# Helices on a Mixed Surface: A Minibinder for a Single-Stranded DNA-Binding Protein

The target is a single-stranded DNA-binding protein from Chloroflexota, possibly shown here as one domain. Proteins of this family coat exposed single-stranded DNA. The site poses a mixed chemical problem: greasy strand residues lie beside charged ones, a loop offers its backbone, and a helix adds a tryptophan and acidic groups. A binder must cover the grease without stranding the polar groups.

Target sequence: MSWNNDCRFIGNITHPPHFQRVGESRLPFLRLYLAVDDGREHTAYVRVVAYGDVALLTYPYLQAGSKIMVQARYRQRRRHDRNEKVHEFVADHIVFIDKIDWERGDAARARLQAAQEVSLAGGL

Starting binder, a 79-residue minibinder: DDFAYLFLQFLRYFFRNPDKIDTEEFLDAAFDFLQEYSRRYGGESGDYRRDTFRFNYLLNAALRGDREEFDRFYRAFFQ

Modelled complex:
């Protein structure tokens, strides 16, 4: 099943990563736009999404400009509000290529965990 | 846990012998290992989550040739 749908990209994140929790299950969701060199003349821009642990555990360490490698599956879905198709790649693995800023990333991870704990405790 | 050990040995081999394997071939092989690891142990296991990110950190250190970080993350697998 996944044998014929395995795409691998290396490139730089172009915009600040987007993170949110979606649905009733509050599933972690990450969206990236990745600039990939598709030849000497062109840069291709690919939409990469991730869910669950892939999204939750990589997001704190990603920034615009970050160089990453992605292993993903291509998918096409119809956008409900525009009746148009969206081409995207669902990442199964994201690998950091640049040196990781551990201090910034660990702080961002801690803030994300703290926000989750407040929400689950029903403090609102 | 023989599969995780095999992958650790692969990462250490690349780190010690960067001229023996092309970087793109190394990355393709590394993703093949990660895919197989996910197939064997995938799901909501805490060990899967921990090991997947430990592999990512080792892989990152190996690609950059960072001995200090590689040794640190390598030792972390053995606790």
């Amino acid at each position: 099943m996944s044998w014929n749908n395995d795409c691998r990209f290396i490139g730089n994140i172009t915009h600040p990563p987007h993170f949110q929790r979606v649905g009733e299950s509050r599933l972690p969701f990450l969206r990236l736009y990745l600039a990939v060199d598709d030849g000497r003349e062109h840069t291709a821009y690919v939409r990469v999404v991730a869910y669950g642990d892939v999204a939750l555990l990589t997001y704190p360490y990603l920034q615009a400009g970050s160089k990453i490698m992605v292993q993903a599956r291509y998918r096409q879905r119809r956008r409900h509000d525009r009746n148009e198709k969206v081409h995207e790649f669902v990442a199964d693995h994201i690998v950091f290529i640049d040196k990781i800023d551990w201090e910034r990333g660990d702080a961002a991870r801690a803030r994300l965990q703290a926000a989750q704990e407040v929400s689950l405790a029903g403090g609102l | 846990d023989d599969f995780a050990y095999l992958f650790l040995q692969f990462l250490r081999y690349f780190f010690r012998n960067p001229d023996k394997i092309d970087t793109e071939e190394f990355l393709d092989a590394a993703f093949d290992f990660l895919q197989e690891y996910s197939r064997r142990y995938g799901g909501e296991s805490g060990d899967y989550r921990r090991d997947t990110f430990r592999f990512n950190y080792l892989l990152n250190a190996a690609l950059r040739g960072d001995r200090e970080e590689f040794d640190r993350f390598y030792r972390a697998f053995f606790q």

Both structures and outcomes here are computed, not measured; each verdict on binding reflects how a structure prediction model rated the modelled interface.

In the starting model, binder helix 2 lies over the target's strands. Its Leu27 and Phe31 cover Met69 and neighbouring residues, while Asp28 and Asp32 form salt bridges with target Arg8. Binder helix 3 runs past the target's helices and the loop from Ile97 to Ile100. There Arg49 pairs with Asp53, Phe53 covers Leu57 and Thr58, and the side chain of Asn60 hydrogen-bonds to loop backbone. Helix 4 reaches Trp102.

## Phe31→Ile

According to the prediction, the Phe31→Ile mutant binds the target better than the starting design. Position 31 faces the strands from the middle of helix 2. Phe31 touches Arg8, Met69, Val70, Gln71, His93 and Val95; Ile31 keeps only Arg8, Met69 and Gln71. Perhaps a compact aliphatic chain suits this mixed patch better than a bulky ring, though the contacts alone would not foretell the gain. Ile31 enters the working design.

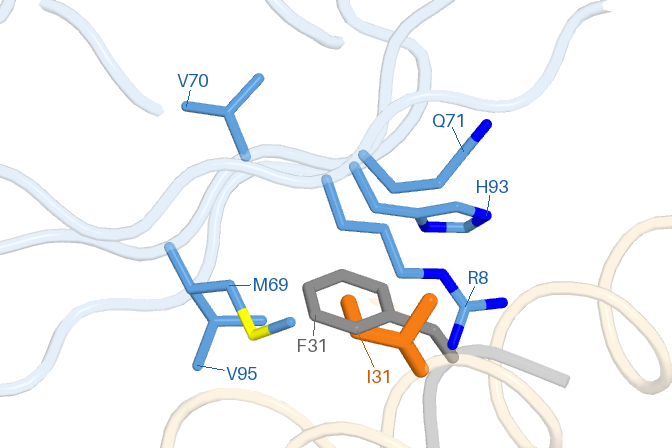
Phe31→Ile, with the old side chain in gray, the new one in orange and target residues, including Arg8, Met69 and His93, in blue. Dashes in these pictures mark polar contacts in a single prediction; some don't hold up in repeat predictions, and the text doesn't count them.

## Glu69→Tyr

Glu69→Tyr, applied to this binder, yields a predicted equivalent of the working design. Glu69, on helix 4, lies at the margin of target Trp102. Tyr69 settles against that indole, as one aromatic ring can against another, but Tyr57 of the binder loses its contact with Ile100. The new contact may simply be offset by the lost one. Glu69 stays.

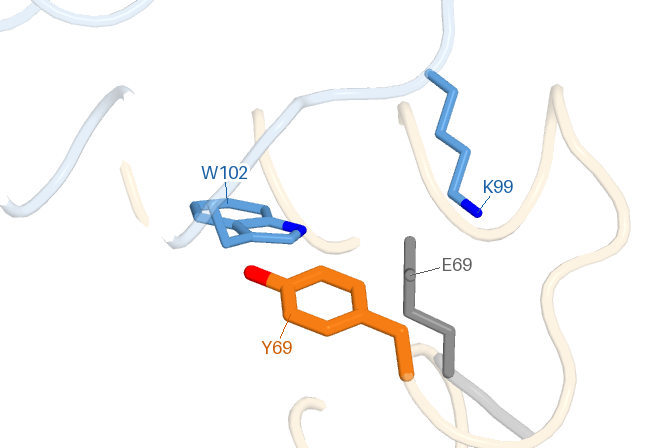
Glu69→Tyr beside target residues Lys99 and Trp102.

## Asn60→Ser

With Asn60→Ser, the binder may well bind the target less avidly, the model predicts. The Asn60 side chain, on helix 3, hydrogen-bonds to the backbone of Phe96, Ile97 and Asp98 and touches Phe96 and Ile100. Ser60 retains only its links to Phe96. A shorter side chain with a hydroxyl in place of an amide probably serves this loop less fully. Asn60 stays.

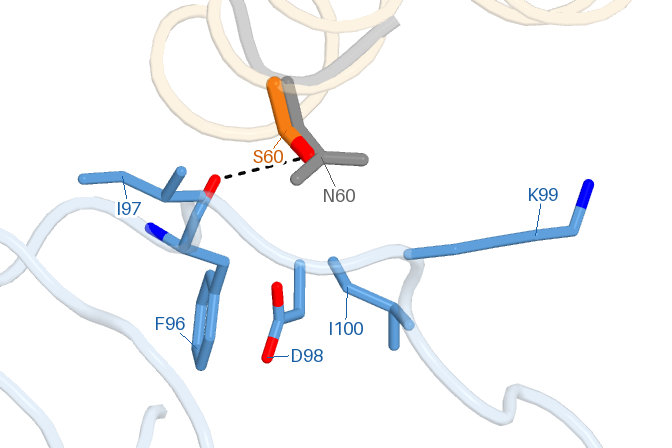
Asn60→Ser at the target segment from Phe96 to Ile100.

## Arg49→Gln

It seems, from the modelling, that the Arg49→Gln mutant binds the target about as strongly as the working design. Arg49, on helix 3, forms a salt bridge with target Asp53. Gln49 has no charge to offer but still lies against the aspartate. Its polarity may be enough in this setting, so the salt bridge does not look indispensable. The change is not carried forward.

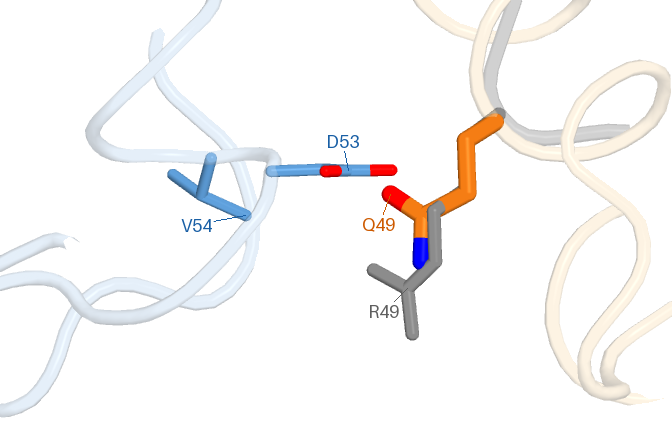
Arg49→Gln near target residues Asp53 and Val54.

## Asn56→His

Following Asn56→His, the complex with the target is predicted to be equally stable. Asn56, on helix 3, hydrogen-bonds through its side chain to the backbone of Ile94 and touches Phe96. His56 keeps the bond to Ile94 and adds contact and a hydrogen bond with target His93, but leaves Phe96. Nearby, Asn60 loses its bond to the Ile97 backbone. These gains and losses may roughly cancel. Asn56 stays.

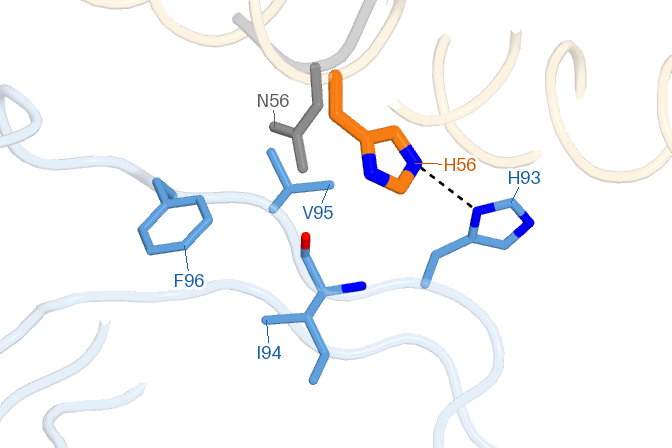
Asn56→His alongside target residues His93, Ile94, Val95 and Phe96.

## Leu27→Ile

According to the prediction, the Leu27→Ile mutant binds the target far worse than the working design. Leu27, on helix 2, covers Met69. With Ile27, the model no longer places the binder reliably on the site, so there are no new contacts to interpret. The two side chains are isomers, equally greasy and differing only in branching, and the contacts do not explain so large a drop. Leu27 stays.

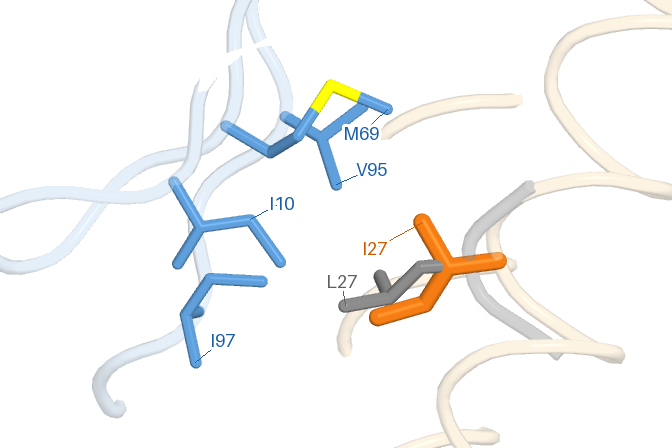
Leu27→Ile near target residues Ile10, Met69, Val95 and Ile97.

## Phe53→Arg

Phe53→Arg, applied to this binder, yields a much looser binder of the target, by prediction. Phe53, on helix 3, lies over Leu57 and Thr58 of a target helix. With Arg53, the binder has no dependable modelled placement. A plausible reason is that a charged side chain is costly to bury against leucine, where an aromatic ring is at home. Phe53 stays.

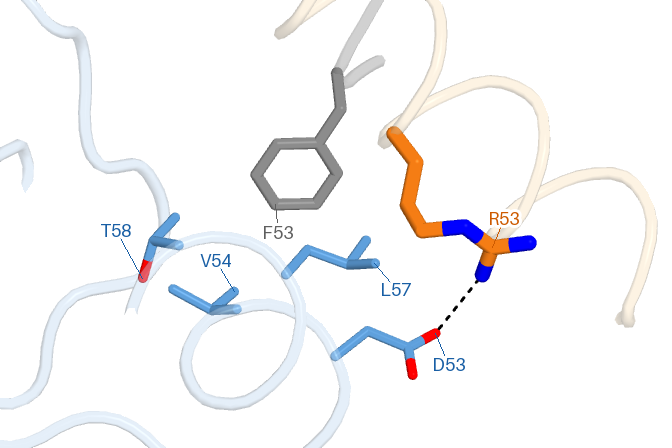
Phe53→Arg facing target residues Asp53, Val54, Leu57 and Thr58.

## Arg64→Ser

With Arg64→Ser, the binder may well bind the target more avidly, as modelled. Arg64, near the end of helix 3, lies against target Lys99, like charge beside like charge. Ser64 still touches the lysine, and relief from that repulsion is the likely benefit. Elsewhere Leu27 reaches Ile97, Ile31 reaches Val95, and Asn60 exchanges its bond to the Ile97 backbone for one to Ile100. Ser64 joins Ile31 in the working design.

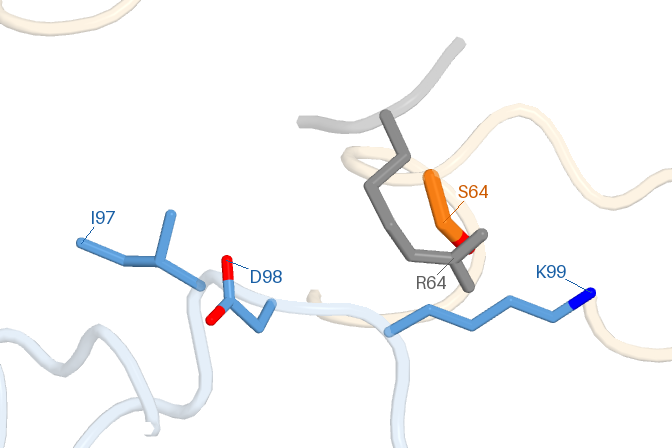
Arg64→Ser at target residues Ile97, Asp98 and Lys99.

## Asn60→Ser, with Ser64 in place

It seems that the Asn60→Ser mutant binds the target far less strongly than the working design, again by prediction. Asn60 now hydrogen-bonds to the backbone of Phe96, Asp98 and Ile100; Ser60 gives up the bond to Ile100. Leu27 also loses Ile97, and Ile31 loses Val95. The shorter side chain again seems a poorer partner for the loop, though these modest losses do not fully account for the size of the drop. Asn60 stays.

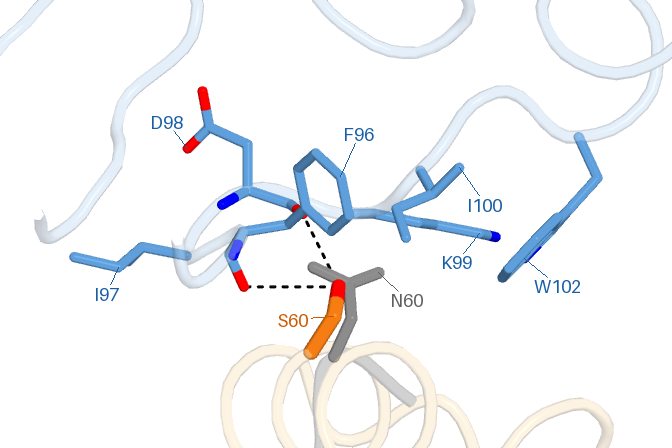
Asn60→Ser in the Ser64 background, with target residues Phe96 to Ile100 and Trp102.

## Ser64→Asn

Following Ser64→Asn, the complex with the target is predicted to be more stable. Ser64 only touches Lys99. Asn64 keeps that contact and its side chain adds a hydrogen bond to the backbone of Ile97. The likely advantage is a longer polar group that reaches the loop without bringing back a positive charge. Asn64 replaces Ser64 in the working design.

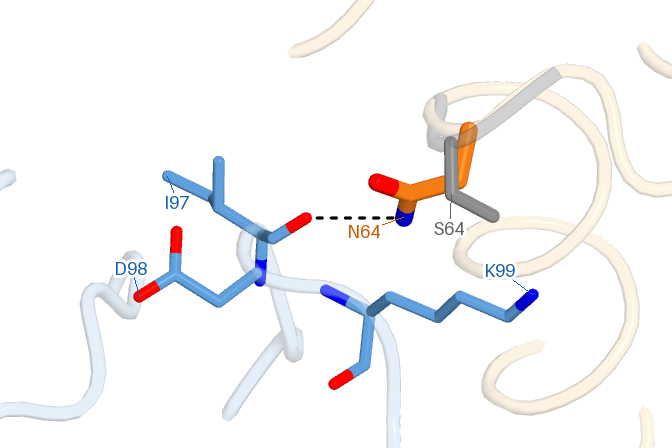
Ser64→Asn beside target residues Ile97, Asp98 and Lys99.

## Ile31→Leu

According to the prediction, the Ile31→Leu mutant binds the target no differently from the working design. Leu31 keeps the contacts with Arg8, Met69 and Gln71 and adds His93, while Leu27 loses Ile97. The two side chains match in size and greasiness, which probably explains why the patch accepts either. Ile31 stays.

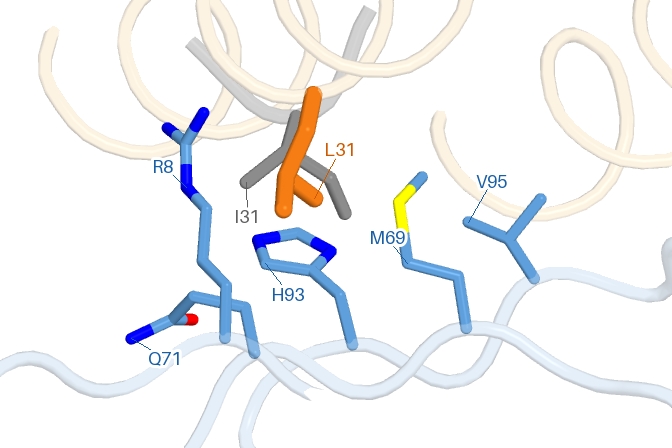
Ile31→Leu over target residues Arg8, Met69, Gln71, His93 and Val95.

## Gln35→Arg with Asn56→Phe

Gln35→Arg and Asn56→Phe, applied together to this binder, yield a looser binder of the target, the model predicts. Gln35, on helix 2, hydrogen-bonds to target Asp6 and Arg8. Arg35 forms a salt bridge with Asp6 but sets a like charge near Arg8. Phe56 gives up the bond to the Ile94 backbone and spreads over Tyr61, Phe96 and Ile100. The repulsion at Arg8 may contribute, but the pair cannot be untangled. Neither change is kept.

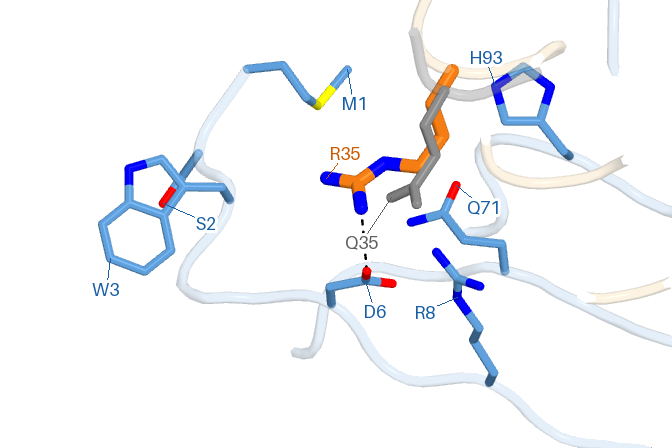
Gln35→Arg, from the double mutant, near target residues Asp6, Arg8, Gln71 and His93.

## Leu27→Ala

With Leu27→Ala, the binder may well bind the target less avidly, according to the model. Leu27 now covers both Met69 and Ile97. Ala27 still touches both, but with a much smaller side chain, and Leu59 loses its contact with Val95. The reduced greasy surface is the likely cost. Leu27 stays.

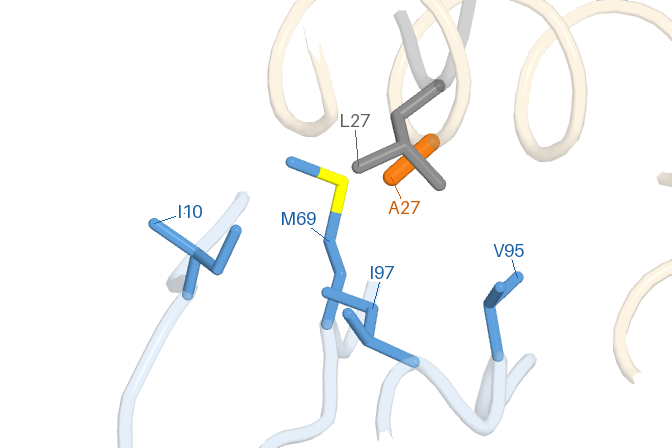
Leu27→Ala near target residues Ile10, Met69, Val95 and Ile97.

## Asn60→Ser, with Asn64 in place

It seems, on the computed evidence, that the Asn60→Ser mutant binds the target less strongly than the working design. Ser60 still touches Phe96 and Ile100, but of the backbone hydrogen bonds to Phe96, Asp98 and Ile100 it keeps only the one to Asp98. Asn64, close by, does not make up for this, and the shorter side chain is again the probable reason. Asn60 stays.

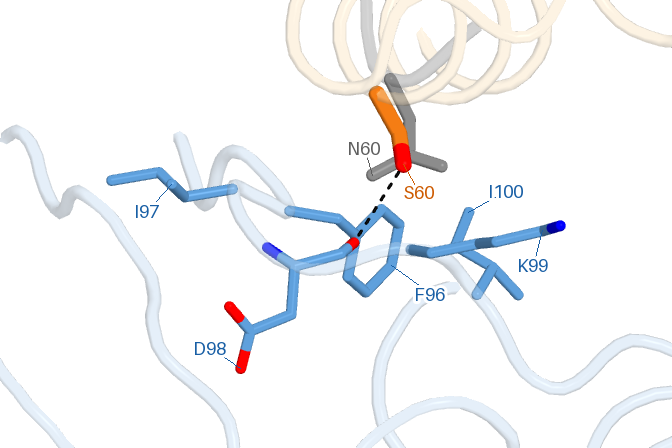
Asn60→Ser in the Asn64 background, at target residues Phe96 to Ile100.

## Arg50→Gly

Following Arg50→Gly, the complex with the target is predicted to be equally stable. Arg50, on helix 3, lies at the fringe of the interface, with only a marginal approach to Leu57. Gly50 has no steady contact, while the binder's Tyr48 moves against Val54 and His93. A side chain that contributes so little is probably little missed. Arg50 stays.

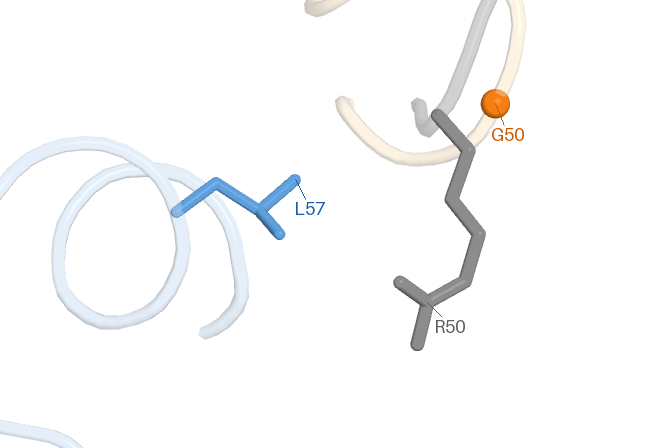
Arg50→Gly near target residue Leu57.

## Asn56→Leu with Tyr57→Arg

According to the prediction, the mutant carrying both Asn56→Leu and Tyr57→Arg binds the target better than the working design. Leu56 trades the bond to the Ile94 backbone for greasy contact with Val95 and Phe96. Arg57 still lies against Trp102, as Tyr57 did, and adds a salt bridge with Asp106. Phe53 shifts from Thr58 to Tyr61 and Trp102. Both new side chains suit their neighbours, but their shares cannot be separated. Both enter the working design.

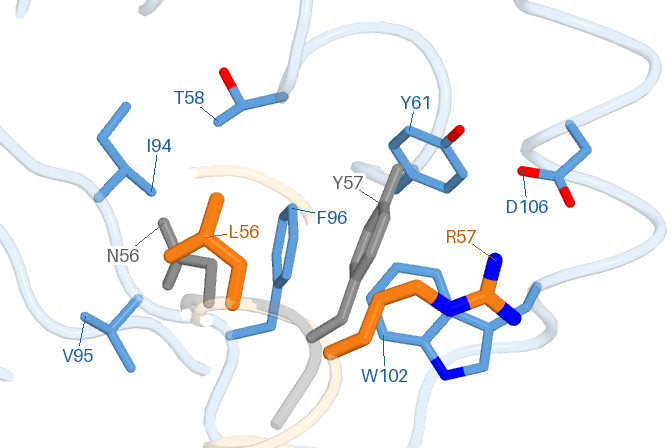
Asn56→Leu and Tyr57→Arg among target residues Tyr61, Val95, Phe96, Trp102 and Asp106.

## Arg49→Phe

Arg49→Phe, applied to this binder, yields a much looser binder of the target, by prediction. Arg49 pairs with Asp53 and lies along Leu57. With Phe49, the modelled binder loses its reliable placement. Unlike glutamine, phenylalanine offers the aspartate no polar partner, which may be the difference. Arg49 stays.

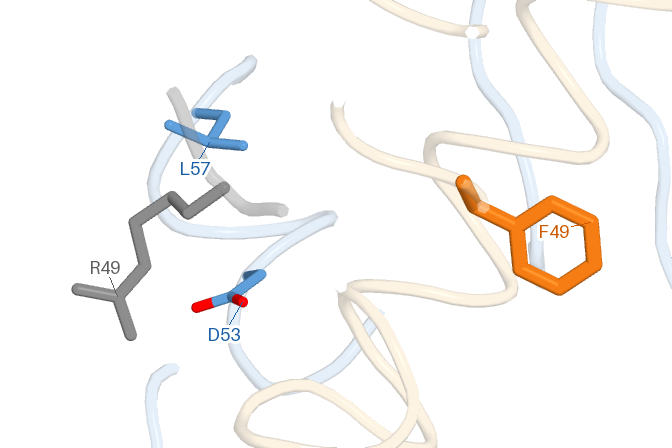
Arg49→Phe, laid onto the working design's pose, facing target residues Asp53 and Leu57.

## The final design

The best design overall carries Ile31, Leu56, Arg57 and Asn64, and is predicted to bind far better than the starting binder.

Final binder: DDFAYLFLQFLRYFFRNPDKIDTEEFLDAAIDFLQEYSRRYGGESGDYRRDTFRFLRLLNAALNGDREEFDRFYRAFFQ

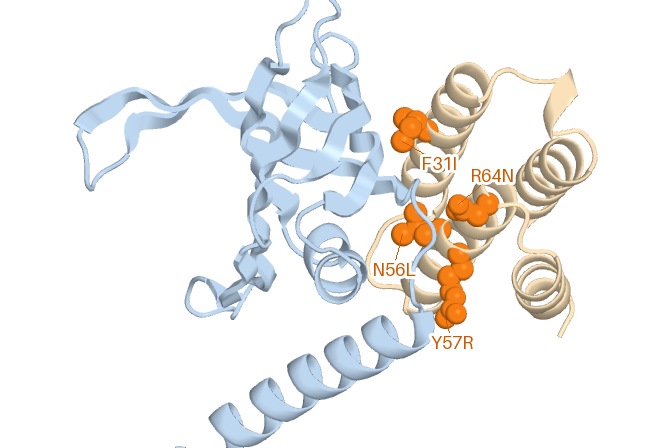
The whole final complex, with the target in pale blue, the binder in pale orange and the side chains that differ from the start as orange spheres.

## What this target wants from a binder

The predictions favor a greasy core bordered by well-matched polar groups. Over the strands, position 27 calls for leucine: alanine weakens the modelled binding, and isoleucine weakens it severely for reasons the contacts do not show. Position 31 favors a compact aliphatic chain, isoleucine or leucine, over phenylalanine. Position 53 needs a greasy side chain such as phenylalanine, not arginine.

Along the loop, position 60 wants asparagine, since serine is predicted to be worse in every background tried. Position 64 favors a small, neutral, polar side chain, with asparagine ahead of serine and both ahead of arginine, which crowds Lys99 with like charge.

Near Asp53, position 49 should be polar: arginine and glutamine fare alike, although glutamine was tried only in an earlier background, while phenylalanine fares badly. Leucine at 56 and arginine at 57 are favored as a pair, with their separate merits unknown. Arginine at 35 is suspect, but was tried only alongside phenylalanine at 56. Positions 50 and 69 appear tolerant of the changes tried.

Above all, the predictions advise against placing positive charge beside Arg8 or Lys99, burying charge against Leu57, or leaving Asp53 without a polar partner.